# Designing a minibinder against an exonuclease domain-containing protein

The target is an exonuclease domain-containing protein from Vibrionaceae.

Target sequence: MKPINLENAVILDTETTGLDSNAEIVEISVIEAVSGKVLIDTLVTPVQLIPAEAIAIHGITNRQVSGSPTFPKVFKELAEIVKGRDVMIYNADYDMRLIQQSMKRYGVTVFPFKTQCVMEWYAEFYGEWNEYRGNYKWQSLTNAARQQSIDISDLSAHRAKADCEITRRVILAVNKQLEVMP

Starting binder sequence: GSEEFEELRREHGEDIDELARMLRRIEGPEERRAFEERFERFLEELDIDVPDDFFADSGNYSIKDMLELLMAGGLDPEVALALLQDIFRAHFQ

Structure prediction before any mutation:
Amino acid sequence: MKPINLENAVILDTETTGLDSNAEIVEISVIEAVSGKVLIDTLVTPVQLIPAEAIAIHGITNRQVSGSPTFPKVFKELAEIVKGRDVMIYNADYDMRLIQQSMKRYGVTVFPFKTQCVMEWYAEFYGEWNEYRGNYKWQSLTNAARQQSIDISDLSAHRAKADCEITRRVILAVNKQLEVMP
Amino acid sequence: GSEEFEELRREHGEDIDELARMLRRIEGPEERRAFEERFERFLEELDIDVPDDFFADSGNYSIKDMLELLMAGGLDPEVALALLQDIFRAHFQ
Repeated sequence: MKPINLENAVILDTETTGLDSNAEIVEISVIEAVSGKVLIDTLVTPVQLIPAEAIAIHGITNRQVSGSPTFPKVFKELAEIVKGRDVMIYNADYDMRLIQQSMKRYGVTVFPFKTQCVMEWYAEFYGEWNEYRGNYKWQSLTNAARQQSIDISDLSAHRAKADCEITRRVILAVNKQLEVMP
Repeated sequence: GSEEFEELRREHGEDIDELARMLRRIEGPEERRAFEERFERFLEELDIDVPDDFFADSGNYSIKDMLELLMAGGLDPEVALALLQDIFRAHFQ
């Protein structure tokens, strides 16, 4: 496997109301991969109420999203930022499904993001084989940070932005190790 | 563990029975693998580890097993039930 090239990359993470075809995005964060500069960090007002089970996971309440931009407004900025760039996402299938269905729900222009799933890349690097499944075991973002001895104490209690930065630090730690391997 | 599941069953038994029927409607190795991957990806988002052998006996895991895994990861029983319902709805949409 090879290092992730960060020179033309951003890192993206979202929080949502759920998992099904009715689910909506309630938080989006995007950072520059090399610098860690925050490009987008916003709550998003959904059409539907955020259900209690989603609030239990990410802590974002209906009161907190009140007055935030709606998805079409945020997506306009997101589309300009990701255009022509590689989009790194920890567990990309999850976030991209929600982005794609939000594009359709709000009638905004659908275009493909150039994505890479950091979770799948990291699983191969870490190399823990699951004999029962016949593949590399996926590692949660928190496990990956611990396994790479990354201090995330400065990032506690935060959601999409914190996860973007943790993902960035995981990529940097792994890239550094891959540069010294024979 | 089982005490929390038995409380769920008393209050939400029809929902648990429906999930069990939905699980039985997953047919063939390709659909079952797709469902299992969806469940695992969601648990990784929640920072909940899936035991290496949880899916080793294809189709031999139960709704109880999945709910107990979610609750062991720190979720309240009713939150775990609602999330599992969401996972099944996502699979069958």

All structures and effects on binding described here are computed, not measured.

## Helix 2 and the target surface around Asn91

The first design combines Arg33Gln, Arg41His, Val50Leu and Ile87Ser, and is predicted to weaken binding greatly. In the starting binder, Arg41 on helix 2 hydrogen-bonds to target Asn91 and forms salt bridges with target Asp93 and Glu120. A shorter, mostly neutral histidine would plausibly lose those bridges, but the variant cannot be placed reliably on the target, so this is inference. The starting binder remains the parent, the design on which further swaps are made.

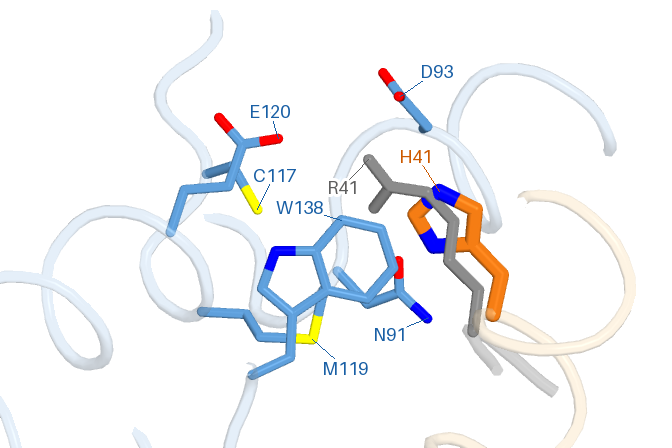
Arg41His near target Asn91, Asp93 and Glu120, with the old side chain in gray, the new one in orange and target residues in blue. Each close-up shows one of several predicted models, with close polar atoms joined by dashes; some don't hold up in repeat predictions, and the text doesn't count them.

Following Glu36Gln, Glu37Lys, Glu45Asp and Ala90Pro, the target is expected to be bound far less well than by the parent. The modelled placement is too uncertain to show new contacts. Glutamine cannot keep binder Glu36's salt bridge to target Arg133, aspartate may fall short of Glu45's hydrogen bond to target Asn91, and proline could disrupt the end of helix 4.

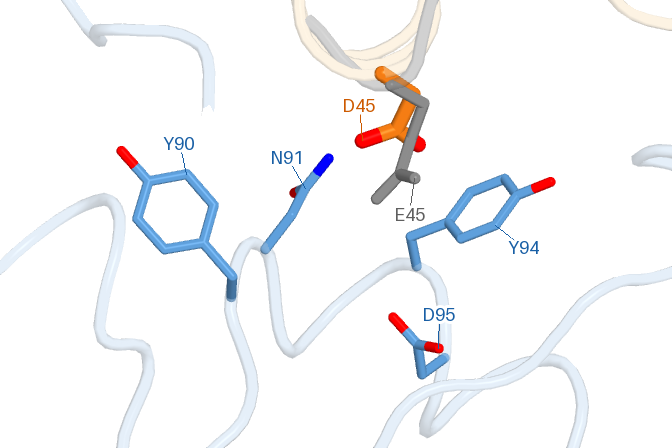
Glu45Asp near target Asn91, Tyr94 and Asp95, with the variant laid onto the parent's pose.

The Glu44Ile swap greatly boosts predicted affinity for the target. The glutamate on helix 2 lies against target Met119 and Trp138 and hydrogen-bonds to the backbone of target Ser140. Isoleucine gives up that bond but nestles against target Met119, Trp138, Gln139 and Ser140. The methionine and tryptophan offer a largely nonpolar surface, which probably suits a hydrocarbon better than a charge that must shed water. This design becomes the parent.

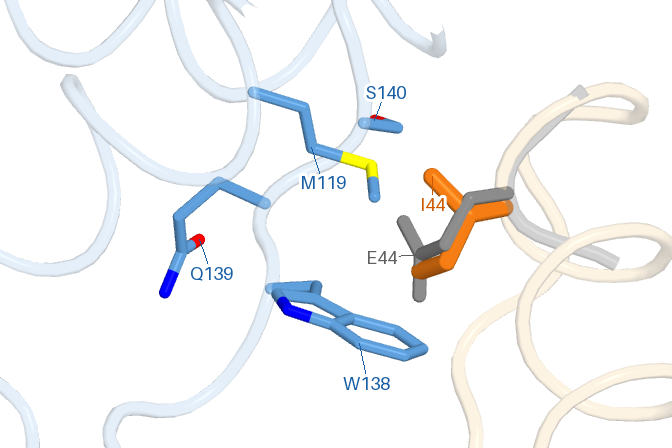
Glu44Ile beside target Met119, Trp138, Gln139 and Ser140.

## Helix 4, helix 2 and the adjoining loop

Together, Arg41Asp, Leu46Phe, Ala82Ser and Asp86Glu sharply weaken predicted binding. Binder Asp41 keeps a hydrogen bond to target Asn91 but loses the salt bridge to target Glu120 and the contacts with target Asp93 and Trp138. On helix 4, binder Glu86 sits near the like charges of target Asp20 and Glu53. The other swapped positions keep their partners, so acid facing acid is a likely cause.

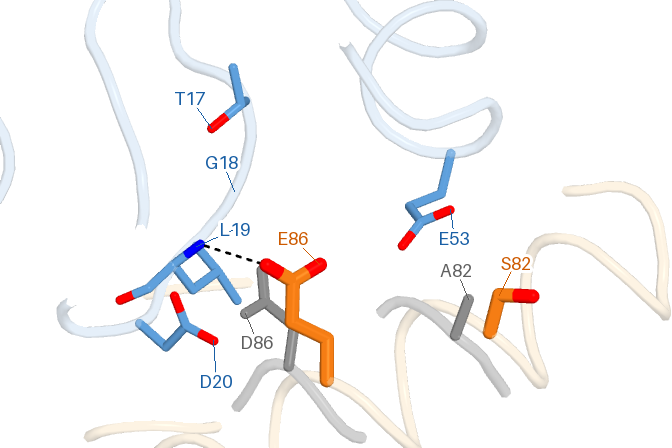
Asp86Glu and Ala82Ser near target Leu19, Asp20 and Glu53.

With Arg38Trp, Asp47Asn, Ala56Thr and Asp86Gln, the target is predicted to be bound better than by the parent. Binder Arg38 sits close to the positive target Arg97, whereas tryptophan rests against that arginine and target Asp93 and Tyr94. In the loop, binder Asn47 trades a hydrogen bond with target Ser140 for bonds to target His158 and the Thr142 backbone, while binder Thr56 only grazes target Tyr132. Binder Gln86 removes a negative charge beside target Asp20 and hydrogen-bonds to target Glu53. Relief of repulsion may contribute, though no swap can be credited alone. All four carry forward in the new parent.

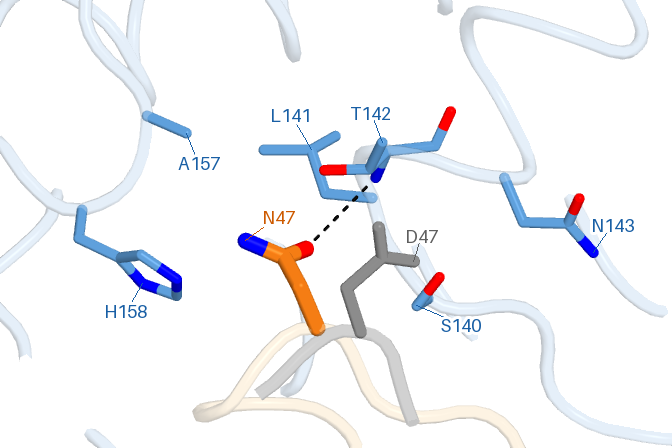
Asp47Asn near target Ser140, Thr142 and His158.

The Thr56Phe swap compromises modelled affinity. The ring makes fuller contact with target Tyr132 than threonine does, but binder Asp57 loses its contact with that tyrosine, and binder Asp49 loses its hydrogen bond to the backbone of target Ser140. The added bulk may unsettle the loop, costing more than it gains. The parent keeps Thr56.

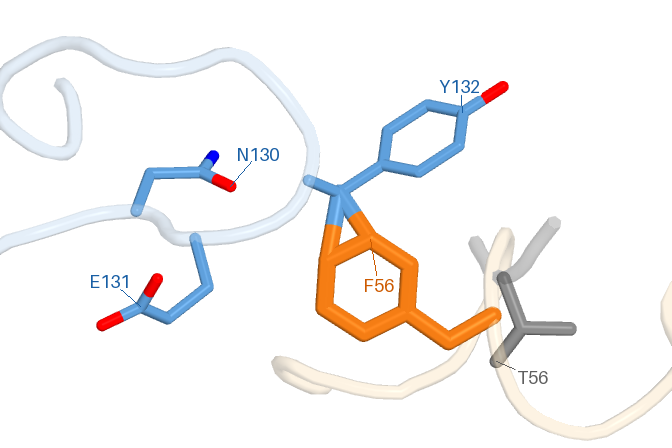
Thr56Phe beside target Asn130, Glu131 and Tyr132.

Combining Glu36Leu, Glu40Lys, Asp57Pro and Val79Thr is predicted to weaken binding severely. In the parent, Glu36 hydrogen-bonds to target Tyr132 and Glu40 pairs with target Arg133. Leucine's side chain cannot make that bond, and lysine would turn attraction into repulsion. No dependable model of the new complex emerges, so these explanations are tentative.

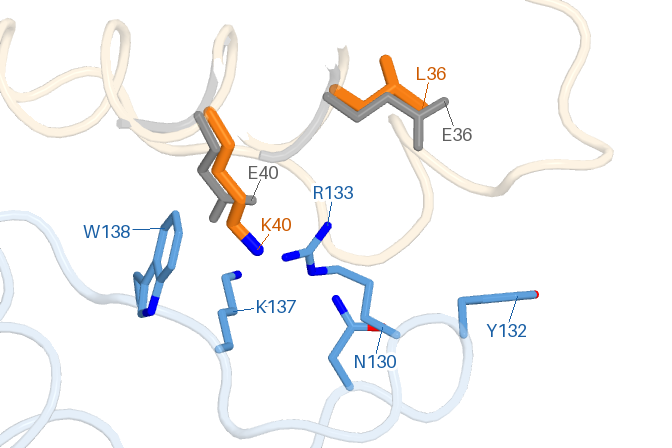
Glu40Lys and Glu36Leu with target Tyr132, Arg133, Lys137 and Trp138.

After Arg41Tyr, Val50Ser, Ile87Val and Arg89Tyr, the target is expected to be bound much more weakly than by the parent. The binder shifts, and none of the new residues holds a stable contact. Gone are Arg41's salt bridges to target Asp93 and Glu120 and Arg89's to target Asp20. Even the unchanged binder Trp38 leaves its patch, suggesting that the lost interactions help position the whole binder.

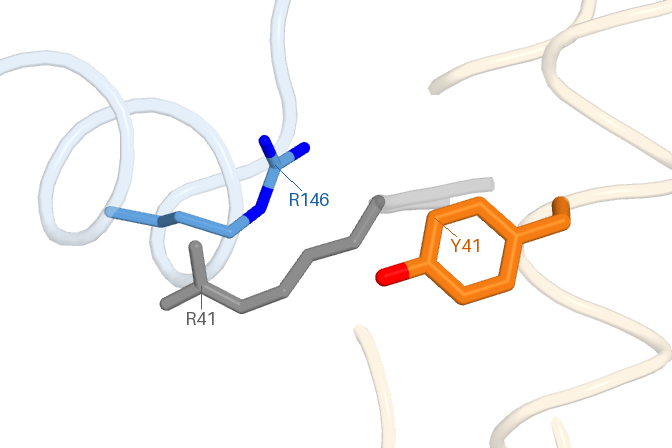
Arg41Tyr with target Arg146, the parent laid onto the variant's pose.

## Around target Leu19 and the interface rim

The Phe42Asp swap leaves predicted affinity about the same. Binder Phe42 touches target Leu19 and Tyr94. Aspartate keeps the leucine contact, loses the tyrosine and forms a salt bridge with target Arg97. The charge pair seems to offset the lost aromatic contact, so very different chemistries can serve this spot. The parent retains Phe42.

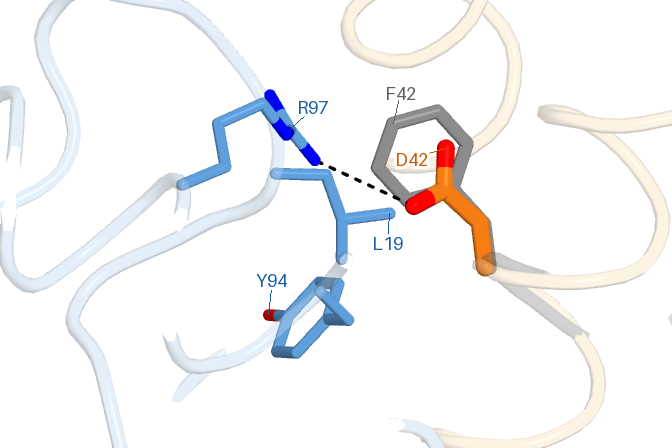
Phe42Asp among target Leu19, Tyr94 and Arg97.

The set Arg33Ala, Glu37Asn, Asp52Ser and Leu83Lys has essentially no effect on computed binding. Binder Ala33 lets go of target Tyr132, and binder Lys83 loses target Ile57, while binder Asn37 stays against target Trp138. Binder Ser52 gives up a salt bridge to target Lys137 but replaces repulsion from target Glu128 with a hydrogen bond. These positions may be tolerant, or their gains and losses may cancel. The parent is unchanged.

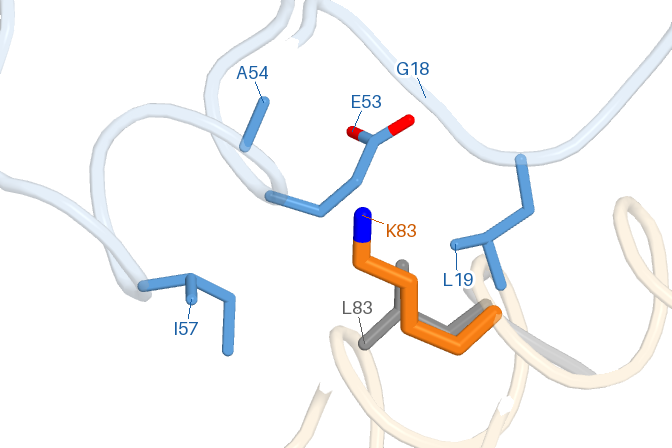
Leu83Lys near target Leu19, Glu53 and Ile57.

## The middle of helix 2 and its flanks

Following Trp38Asn, Glu40Trp, Ile44Glu and Glu45Tyr, the target is predicted to be bound less well than by the parent. Binder Tyr45 gains hydrogen bonds to target Glu15 and, through its backbone, target His158. However, binder Asn38 loses the tryptophan's contacts, binder Trp40 cannot form a salt bridge with target Arg133, and binder Glu44 returns a charge beside target Met119. Undoing the isoleucine swap probably contributes, given its effect alone.

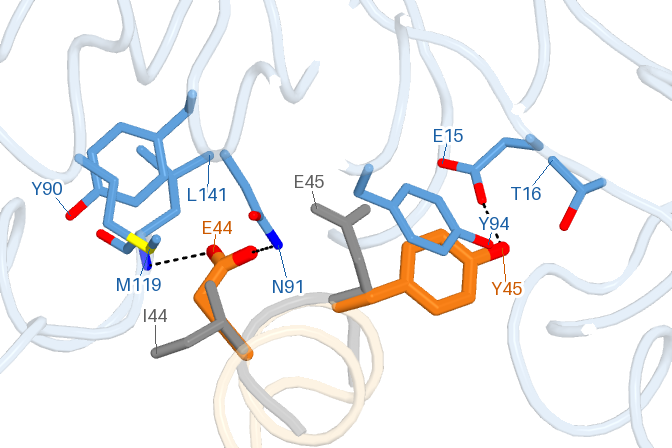
Ile44Glu and Glu45Tyr near target Glu15, Asn91, Tyr94 and Met119.

The Arg33Glu, Arg41Lys, Asp49Phe and Val79Trp swaps heavily compromise predicted affinity. Binder Lys41 preserves the salt bridges to target Asp93 and Glu120 but loses the side-chain hydrogen bond to target Asn91. Binder Phe49 forfeits hydrogen bonding to target Ser140, and binder Glu33 leaves target Tyr132. Arginine's broad hydrogen-bonding group may matter at position 41 beyond its charge, although the accompanying swaps cloud the comparison.

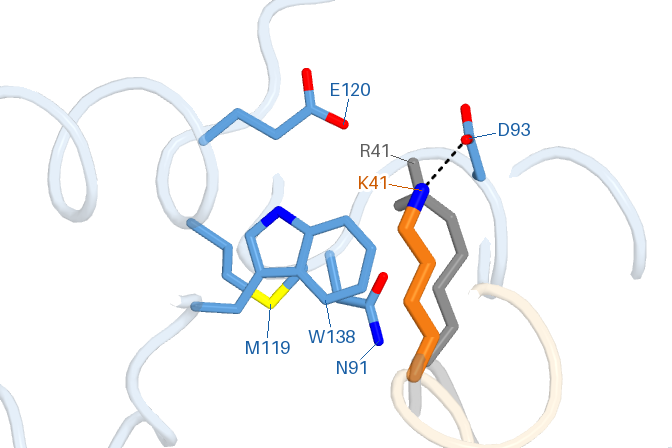
Arg41Lys among target Asn91, Asp93, Met119, Glu120 and Trp138.

Introducing Arg33Val, Glu36Trp, Asp52Phe and Leu83Phe weakens modelled binding. Binder positions 33 and 36 lose their hydrogen bonds to target Tyr132, and position 52 loses its salt bridge to target Lys137. Binder Phe83 meets the same target residues as leucine does, while binder Trp38 slips off target Asp93 and Tyr94. The nonpolar replacements appear to gain too little to repay these losses.

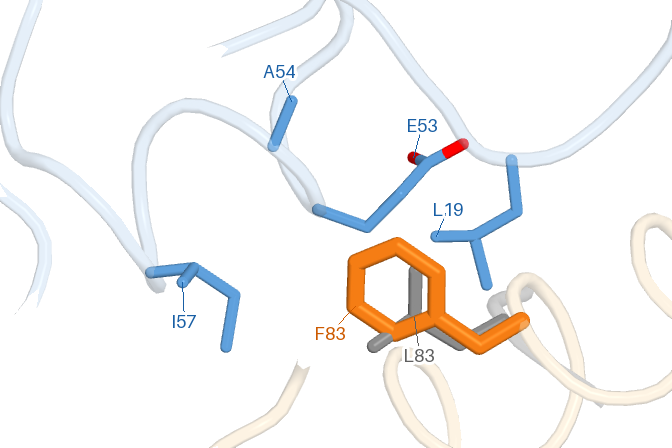
Leu83Phe beside target Leu19, Glu53, Ala54 and Ile57.

With Glu45Ile, Asn47Tyr, Ile48Lys and Gln93Glu, the target is expected to be bound far more weakly than by the parent. Binder Ile45 removes a charge near target Asp13 and Asp95, but also the hydrogen bond to target Asn91. Binder Tyr47 loses the bonds to target Thr142 and His158, and binder Glu93 brings a like charge near target Asp20. New contacts from binder Lys48 to target Thr142, Ala157 and His158 apparently do not compensate.

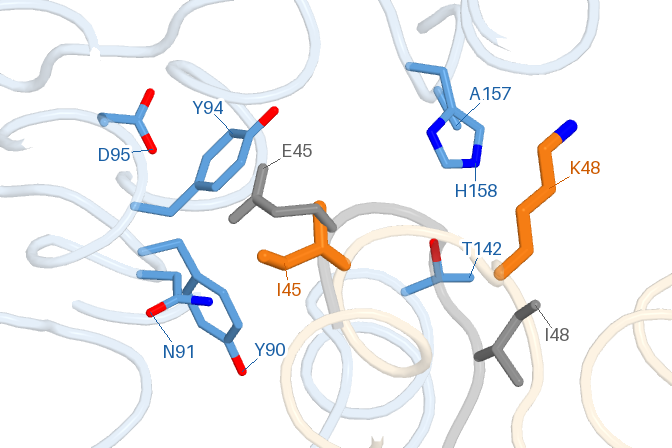
Glu45Ile and Ile48Lys near target Asn91, Tyr94, Thr142 and His158.

The Arg33Thr, Arg41His, Phe42Gln and Asn47Leu swaps reduce predicted affinity. Binder His41 still touches target Trp138 but makes no salt bridges, and binder Leu47 lies against target Thr142 and His158 without hydrogen-bonding to them. Binder Thr33 and Gln42 make little or no contact. Filling the space at positions 41 and 47 seems a poor substitute for matching their polar partners.

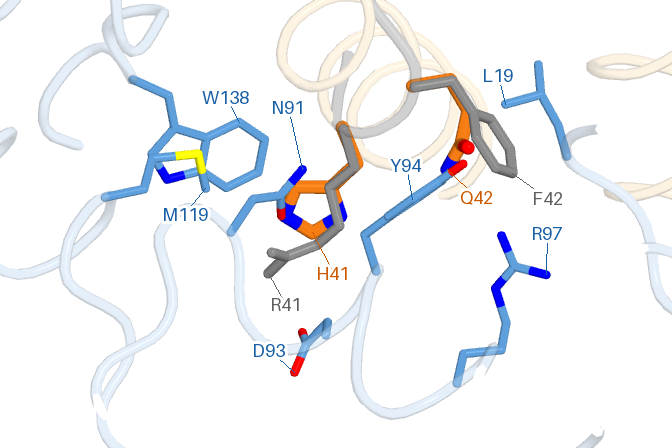
Arg41His and Phe42Gln near target Leu19, Asn91, Asp93, Tyr94 and Trp138.

## The whole interface

The best design overall carries Arg38Trp, Glu44Ile, Asp47Asn, Ala56Thr and Asp86Gln. Its interface is modelled with confidence, and it is predicted to bind far better than the starting binder.

Final binder sequence: GSEEFEELRREHGEDIDELARMLRRIEGPEERRAFEEWFERFLIELNIDVPDDFFTDSGNYSIKDMLELLMAGGLDPEVALALLQQIFRAHFQ

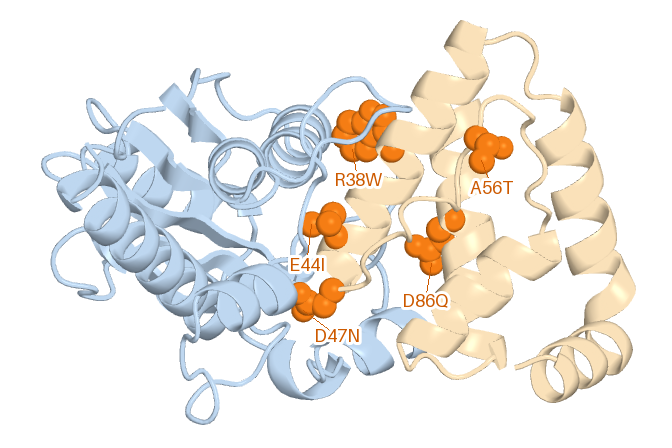
The final complex, with the target in pale blue, the binder in pale orange and side chains that differ from the start as orange spheres.

The predictions favor a binder anchored by helix 2. The clearest preference, shown by a swap made alone, is for nonpolar isoleucine over glutamate at position 44, against target Met119 and Trp138. Arginine is favored at 41, where it joins target Asn91, Asp93 and Glu120. Every design replacing it fares worse, as does every design replacing binder Glu40, which pairs with target Arg133, or Glu45, which bonds to target Asn91. Those replacements always come with other swaps.

As a group, the predictions also favor a broad aromatic side chain at binder position 38, against target Tyr94 and Arg97, and neutral amides at 47 and 86, which hydrogen-bond around target His158 and Glu53 respectively. Position 42 accepts phenylalanine or aspartate, and positions 33, 37, 52 and 83 tolerate at least one combined change.

The predictions argue against adding acids opposite the target's acidic patches, placing a bulky ring at loop position 56, and trading the hydrogen-bonding side chains at binder positions 36, 47 and 49 for nonpolar ones.